Scientist: The target is recombination endonuclease VII from Asaia, possibly a single domain of it: MTRRSKRDPLKSLKDTLRRYGLTIPDYHQKLKAQHYGCAICGQSDFGGLRLSIDHDHQTGAVRGLLCSRCNVGLGHFSDNPEVLIKAADYLIQHEI

The starting design is an 83-residue minibinder: GLKYKDLSEEEKEDIIETAIDYAKEDGYEPPKNGRKIAEKLAEYVFNDDYKSAIRMIKSNEEYSGYIAHLLMVISEEAKKLRQ

Predicted structure:
């Protein structure tokens, strides 16, 4: 295996960013604004700062950078904040 | 997985120089201590110590873009070598 391959190691990230009209500097600015962690859980040790670009399905707008767990978690609740609040209330009522 | 100690000096040199070259190509010029940064990041990545890598970014605000970009590049290179 040679490191002199012309394949850009960040090509998939760059391709994803282009889909949203963003650049690599834009990605760095978002990372810095989120203190180099997931916008929800704050964790940053998920393999070299490769956070998912999260977007609003209705508007197409980028909301922030999430770890895969938080990104999938929002999807399990259909990105519905009312359901997410109810899920949080459920946990509070039954624990702690 | 493949640890930093398992790399020859030639392999370490190639990982570090290649990562710096990719960072420069993307517009992230090394600071005066840029090679030492890359050496330390390679050690962190190959030892799965991403917490220390993030700490380095946060404690070096002036060079945070360079450090963060190198971390992303080195992490992808390490992923390829560990396949």
């Amino acid at each position: 295996m040679t490191r002199r391959s012309k394949r850009d190691p960040l090509k998939s990230l760059k391709d994803t960013l282009r889909r949203y009209g963003l650049t690599i500097p834009d990605y760095h600015q978002k990372l810095k604004a989120q203190h180099y962690g997931c916008a929800i859980c704050g964790q940053s040790d998920f393999g070299g700062l490769r956070l998912s670009i999260d977007h609003d399905h209705q508007t197409g707008a980028v909301r922030g950078l999430l770890c895969s767990r938080c990104n999938v978690g929002l999807g399990h609740f259909s990105d519905n904040p009312e359901v997410l609040i109810k899920a949080a209330d459920y946990l509070i009522q039954h624990e702690i | 997985g493949l640890k930093y100690k398992d790399l020859s000096e030639e392999e370490k040199e190639d990982i570090i120089e290649t990562a710096i070259d990719y960072a420069k190509e993307d517009g992230y010029e090394p600071p005066k201590n840029g090679r030492k940064i890359a050496e330390k990041l390679a050690e962190y990545v190959f030892n799965d110590d991403y917490k220390s890598a993030i700490r380095m970014i946060k404690s070096n605000e002036e060079y945070s873009g360079y450090i963060a970009h190198l971390l992303m590049v080195i992490s992808e290179e390490a992923k390829k070598l560990r396949q």

How does it sit?

Colleague: The structures are models, and all effects on binding are estimates, untested by experiment. On binder helix 4, His69, Leu71 and Met72 cover a patch that includes target Leu10, Tyr27, His28 and Leu49. Helix 3 sets Ile57 against target Tyr36, with Tyr50 and Ile54 along the target's Ser44–Leu49 loop. Tyr22, on helix 1, meets the target's N-terminal loop.

Scientist: How does Tyr22Trp + Gly65Ser + Val73Thr change binding?

Colleague: It boosts predicted binding, and this mutant becomes the incumbent. Trp22 gives up tyrosine's hydrogen bonds to the backbone of target Ser5 and Arg7, laying its broader ring along Arg7, Asp8 and Pro9. On helix 4, position 73 switches from target Leu10 to Pro9, while position 65 still only grazes target His28. No single substitution can take the credit.

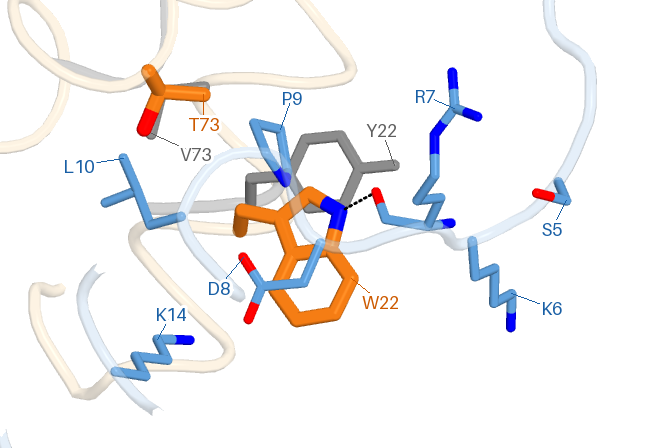
Tyr22Trp and Val73Thr, with old side chains gray, new ones orange, and target residues, including Arg7 through Leu10, blue. The close-ups each come from a single predicted structure, whose polar contacts are dashed; the discussion ignores those that don't recur across predictions.

Scientist: Does Ala68Tyr reduce the binder's hold?

Colleague: Yes, the modelled hold is weaker than the incumbent's. On helix 4, alanine scarcely reaches the target, whereas tyrosine presses against target Ile24, Tyr27, His28 and Leu31. Binder Tyr28 loses contact with that same Ile24 and His28, suggesting that the new ring crowds out a neighbour.

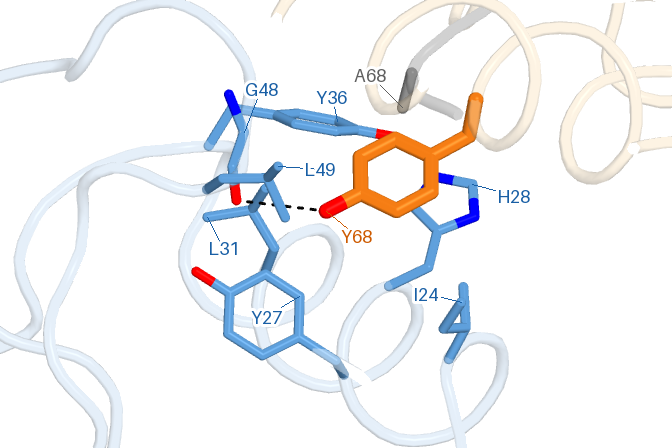
Ala68Tyr beside target Ile24, Tyr27, His28 and Leu31.

Scientist: Which way does binding move with Glu11Ile + Trp22His + Tyr50Thr?

Colleague: Downward, by prediction. His22 keeps tryptophan's partners and adds a hydrogen bond to the backbone of target Arg7, but the short Thr50 loses tyrosine's contact with target Gly47 and Gly48. Position 11, on helix 1, has no lasting partner either way. Smaller side chains may cover the loops less well, though their effects cannot be separated.

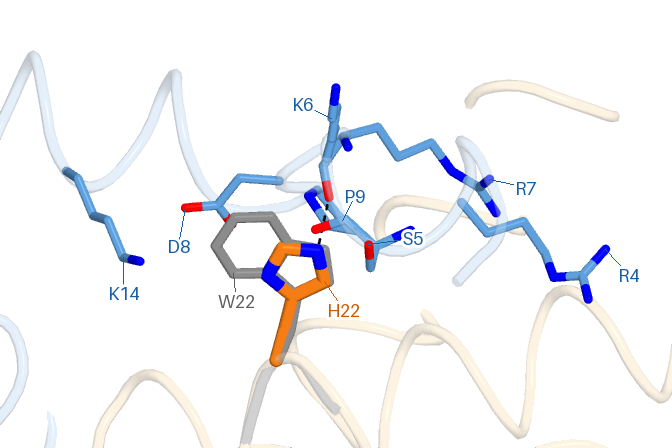
Trp22His with target Arg7, Asp8 and Pro9.

Scientist: What is the impact of Ile57Tyr on binding strength?

Colleague: Predicted strength falls sharply. Both side chains meet target Tyr36, but binder Tyr28 now loses target His28, and binder Tyr50 loses target Gly47 and Gly48. The larger ring probably fits poorly and disturbs packing elsewhere.

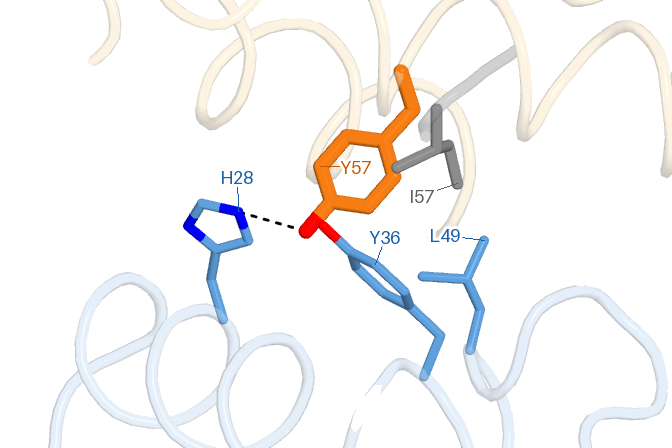
Ile57Tyr with target His28, Tyr36 and Leu49.

Scientist: Is Met72Ile a gain-of-affinity substitution?

Colleague: No, it reduces computed affinity. Isoleucine still touches target Leu10, Tyr27 and Leu49, yet binder Lys58 and Ser64 lose their hydrogen bonds to target His35 and Tyr36, respectively. Flexible methionine may settle into this hydrophobic patch better than a branched side chain.

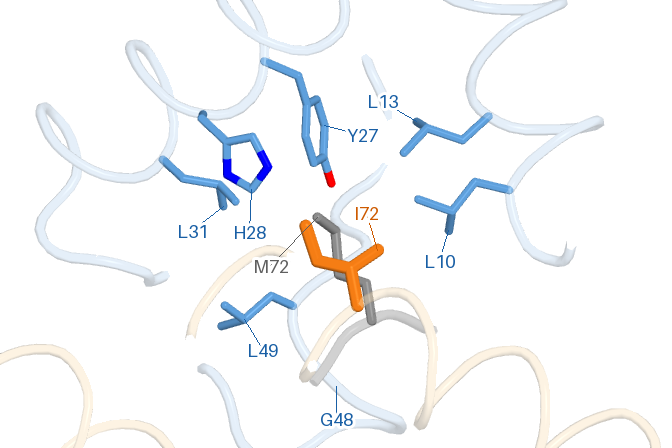
Met72Ile among target Leu10, Tyr27 and Leu49.

Scientist: Briefly, what does Tyr28Phe do to binding?

Colleague: It leaves predicted binding about as is. Either ring reaches from a binder loop to target Ile24 and His28, so the hydroxyl seems dispensable. The incumbent stays.

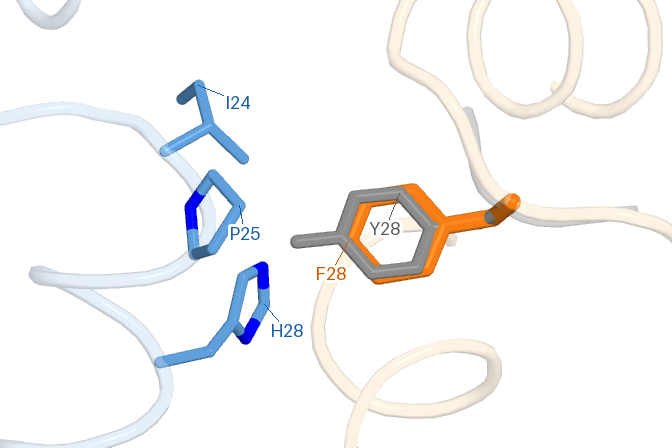
Tyr28Phe beside target Ile24, Pro25 and His28.

Scientist: Does Asp14Gln + Tyr50Gln + Glu61Gln loosen the hold?

Colleague: Yes, the hold is expected to weaken. Position 50 moves from target Gly47 and Gly48 to Asp45 and Phe46. Gln14, on helix 1, newly brushes target Arg4, and loop position 61 loses its charge and its faint contact with target Lys32. A flat ring may suit the exposed glycine backbone better, but the Tyr50 substitution is not isolated.

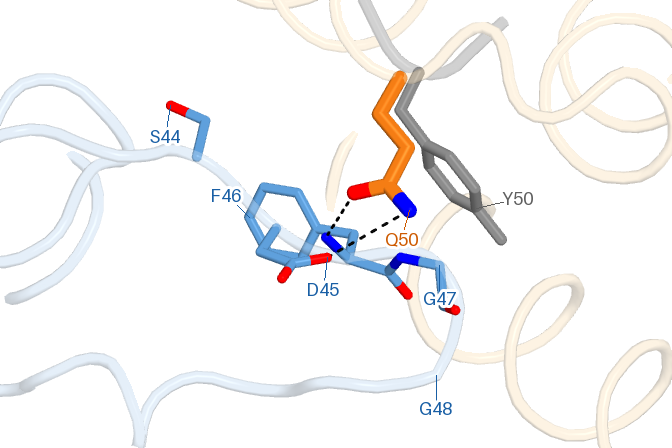
Tyr50Gln along target Ser44 through Gly48.

Scientist: In which direction does Thr18Leu take binding?

Colleague: Neither, in the models. On helix 1, leucine rests against target Pro9, which threonine only skims, and binder Glu77 gains a salt bridge to target Arg7. These extra contacts bring no evident benefit.

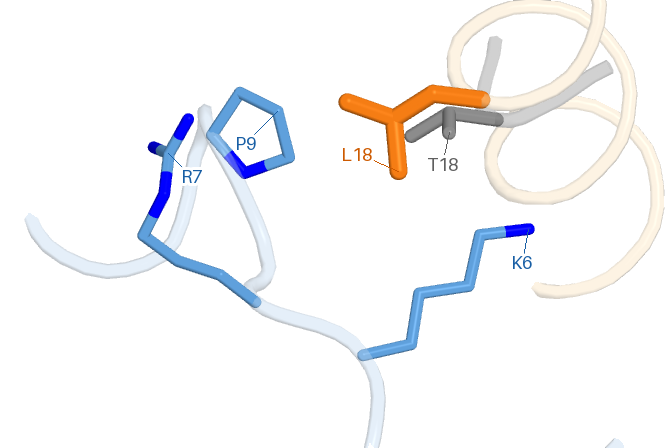
Thr18Leu near target Lys6, Arg7 and Pro9.

Scientist: How does Ser64Ala affect binding strength?

Colleague: Computed strength is essentially unaffected. Removing this helix 4 hydroxyl removes a hydrogen bond to target Tyr36, perhaps one worth little more than a bond to water.

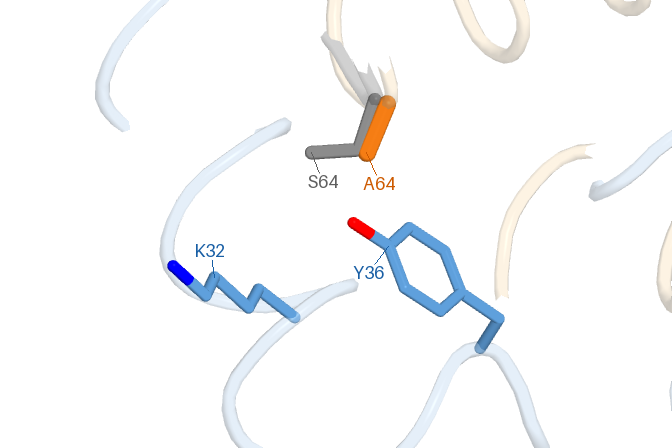
Ser64Ala with target Lys32 and Tyr36.

Scientist: Does Ile54Val + Ser65Ala + Lys80Arg gain affinity?

Colleague: No, predicted affinity is about the same. The shorter Val54 keeps target Ser44 but loses Leu49, and Ala65, like serine, hardly meets target His28. On helix 4, Arg80 lies more closely against target Arg7, where like charges may offset the added contact.

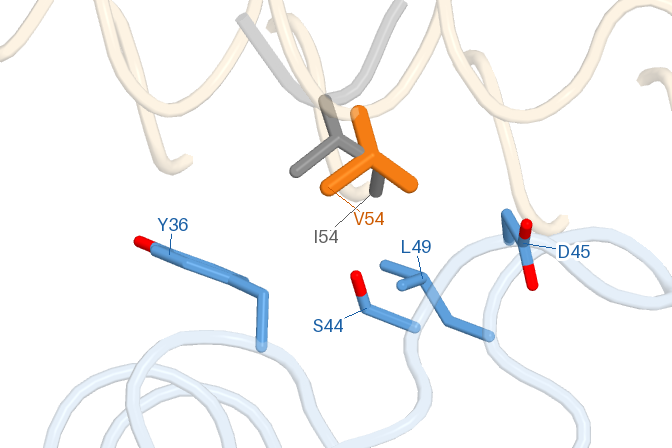
Ile54Val near target Ser44 and Leu49.

Scientist: Explain how Ile57Val + Ser64Trp + Leu81Ile changes binding.

Colleague: It erodes modelled binding. Val57 still meets target Tyr36, while Trp64 trades serine's hydrogen bond for contact with target His28, Gln29 and Lys32. Position 81, on helix 4, stays off the interface. Added bulk at 64 or reduced bulk at 57 could be responsible.

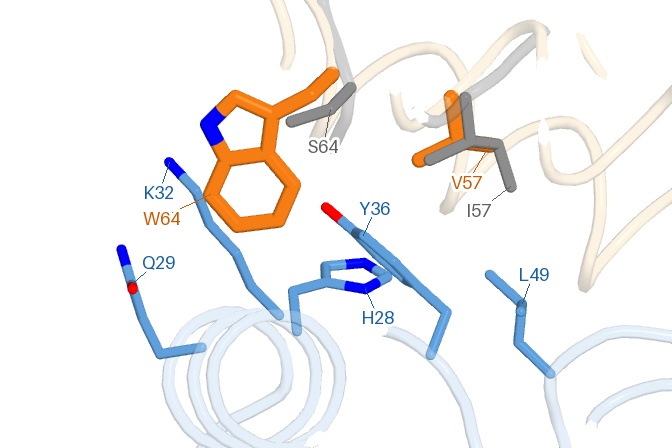
Ser64Trp and Ile57Val with target His28, Gln29, Lys32 and Tyr36.

Scientist: Is the hold reduced by Tyr28Phe + Ile57Pro + Thr73Val?

Colleague: Yes, the predicted hold is far weaker, and the binder sits differently. Pro57 loses target Tyr36, Phe28 slides from target Ile24 and His28 to Pro25, and Val73 stays on target Pro9. Proline disrupts helices, and Tyr28Phe alone is neutral, so Pro57 is the likeliest cause, though unproven.

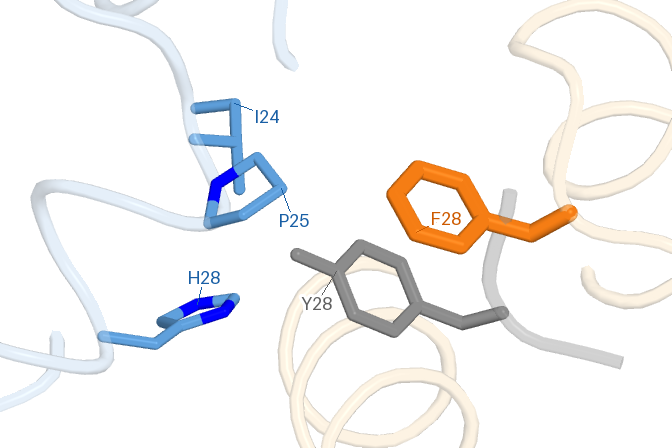
Tyr28Phe with target Ile24, Pro25 and His28.

Scientist: Does Lys80Leu move binding up or down?

Colleague: No real change is predicted. Both side chains only graze target Arg7, so charge at this edge seems to matter little.

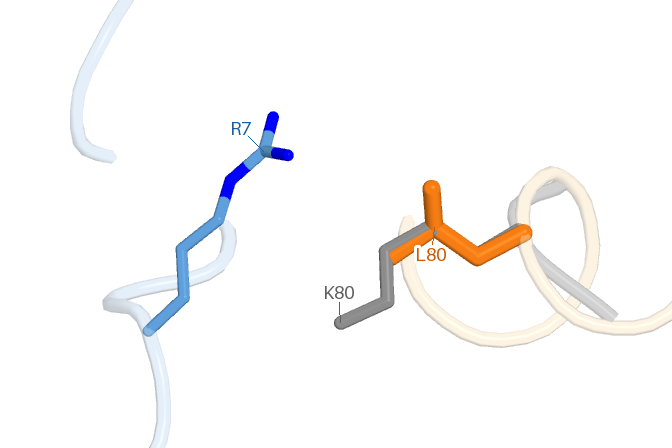
Lys80Leu near target Arg7.

Scientist: Identify the impact of Ile15Val on binding strength.

Colleague: Expected strength stays level. Neither side chain at this helix 1 position engages the target consistently, so losing a methyl group probably costs the interface little.

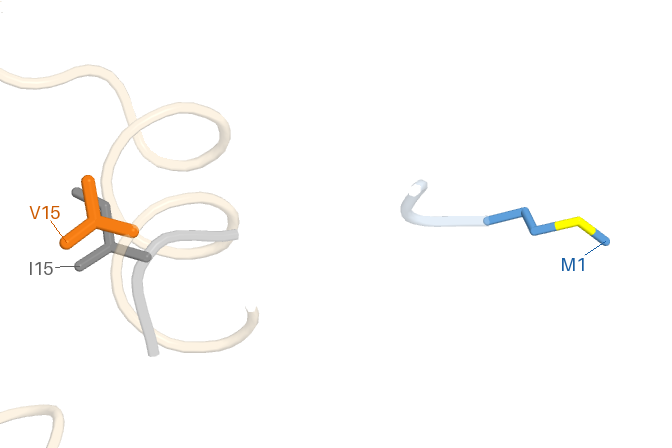
Ile15Val with target Met1.

Scientist: Does Tyr28Asn raise affinity?

Colleague: No, computed affinity is roughly unchanged. Asparagine loses target Ile24 and only brushes His28, while binder Asp14 and Thr18 gain polar contacts with target Arg7. Either these compensate or the ring contributes little.

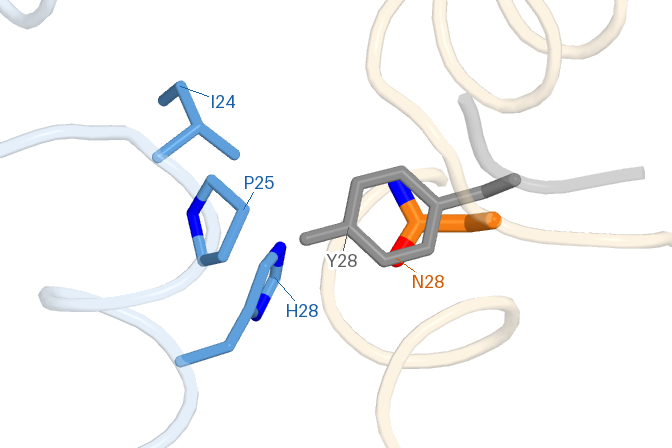
Tyr28Asn beside target Ile24, Pro25 and His28.

Scientist: What does Asp14Asn + Ile54Val + Glu77Ser do to binding?

Colleague: It leaves modelled binding much as it is, and the incumbent stays. Asn14 gains a hydrogen bond to target Lys6, Val54 again loses target Leu49, and position 77, on helix 4, remains at the fringe of target Pro9. The effects may be small or may cancel.

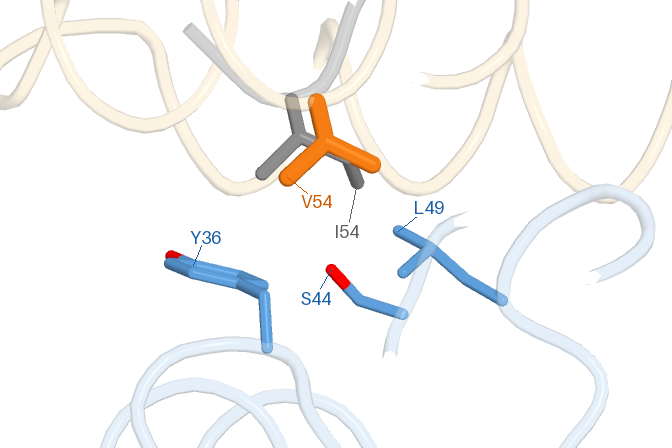
Ile54Val with target Tyr36, Ser44 and Leu49.

Scientist: Does Leu71Tyr reduce the hold?

Colleague: No, the predicted hold becomes firmer, making this mutant the incumbent. Tyrosine keeps leucine's contacts with target Gly48 and Leu49 and adds a hydrogen bond to the backbone of Phe46. Binder Lys51 and Ile54 also close onto target Phe46, while binder Tyr50 leaves the two glycines. A ring with a polar tip plausibly suits a loop that offers both hydrophobic surface and exposed backbone.

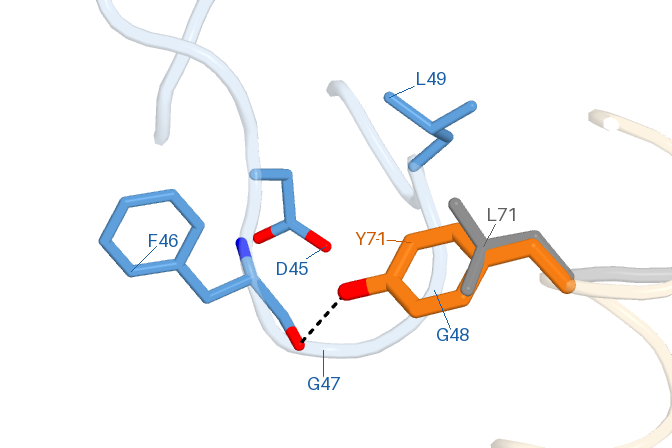
Leu71Tyr along target Phe46, Gly47, Gly48 and Leu49.

Scientist: Which design is best overall?

Colleague: The one carrying Tyr22Trp + Gly65Ser + Leu71Tyr + Val73Thr: GLKYKDLSEEEKEDIIETAIDWAKEDGYEPPKNGRKIAEKLAEYVFNDDYKSAIRMIKSNEEYSSYIAHLYMTISEEAKKLRQ

It is predicted to bind far better than the starting design, with a confidently modelled interface.

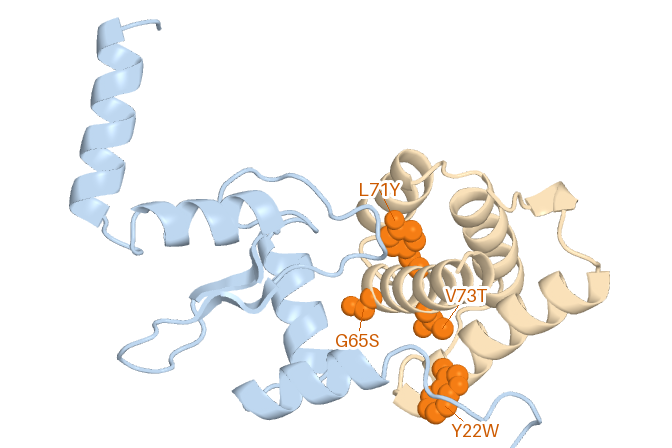
The final complex, with the target pale blue, the binder pale orange and the substituted side chains as orange spheres.

Scientist: What does this target want from a binder?

Colleague: The predictions favor a closely fitted hydrophobic centre, with binder Ile57 against target Tyr36 and flexible Met72 against target Leu10 and Tyr27. They also favor aromatic rings facing the target's loops. The clearest case is binder Tyr71, which reaches the backbone of target Phe46. Support for binder Trp22 and Tyr50, like that for Ser65 and Thr73, comes only from combined substitutions.

Binder positions 15, 18, 28 and 80 tolerate the replacements tried singly, and extra contacts do not guarantee a gain. The models argue against tyrosine at 57 or 68 and isoleucine at 72 and, less directly, against proline at 57 and tryptophan at 64.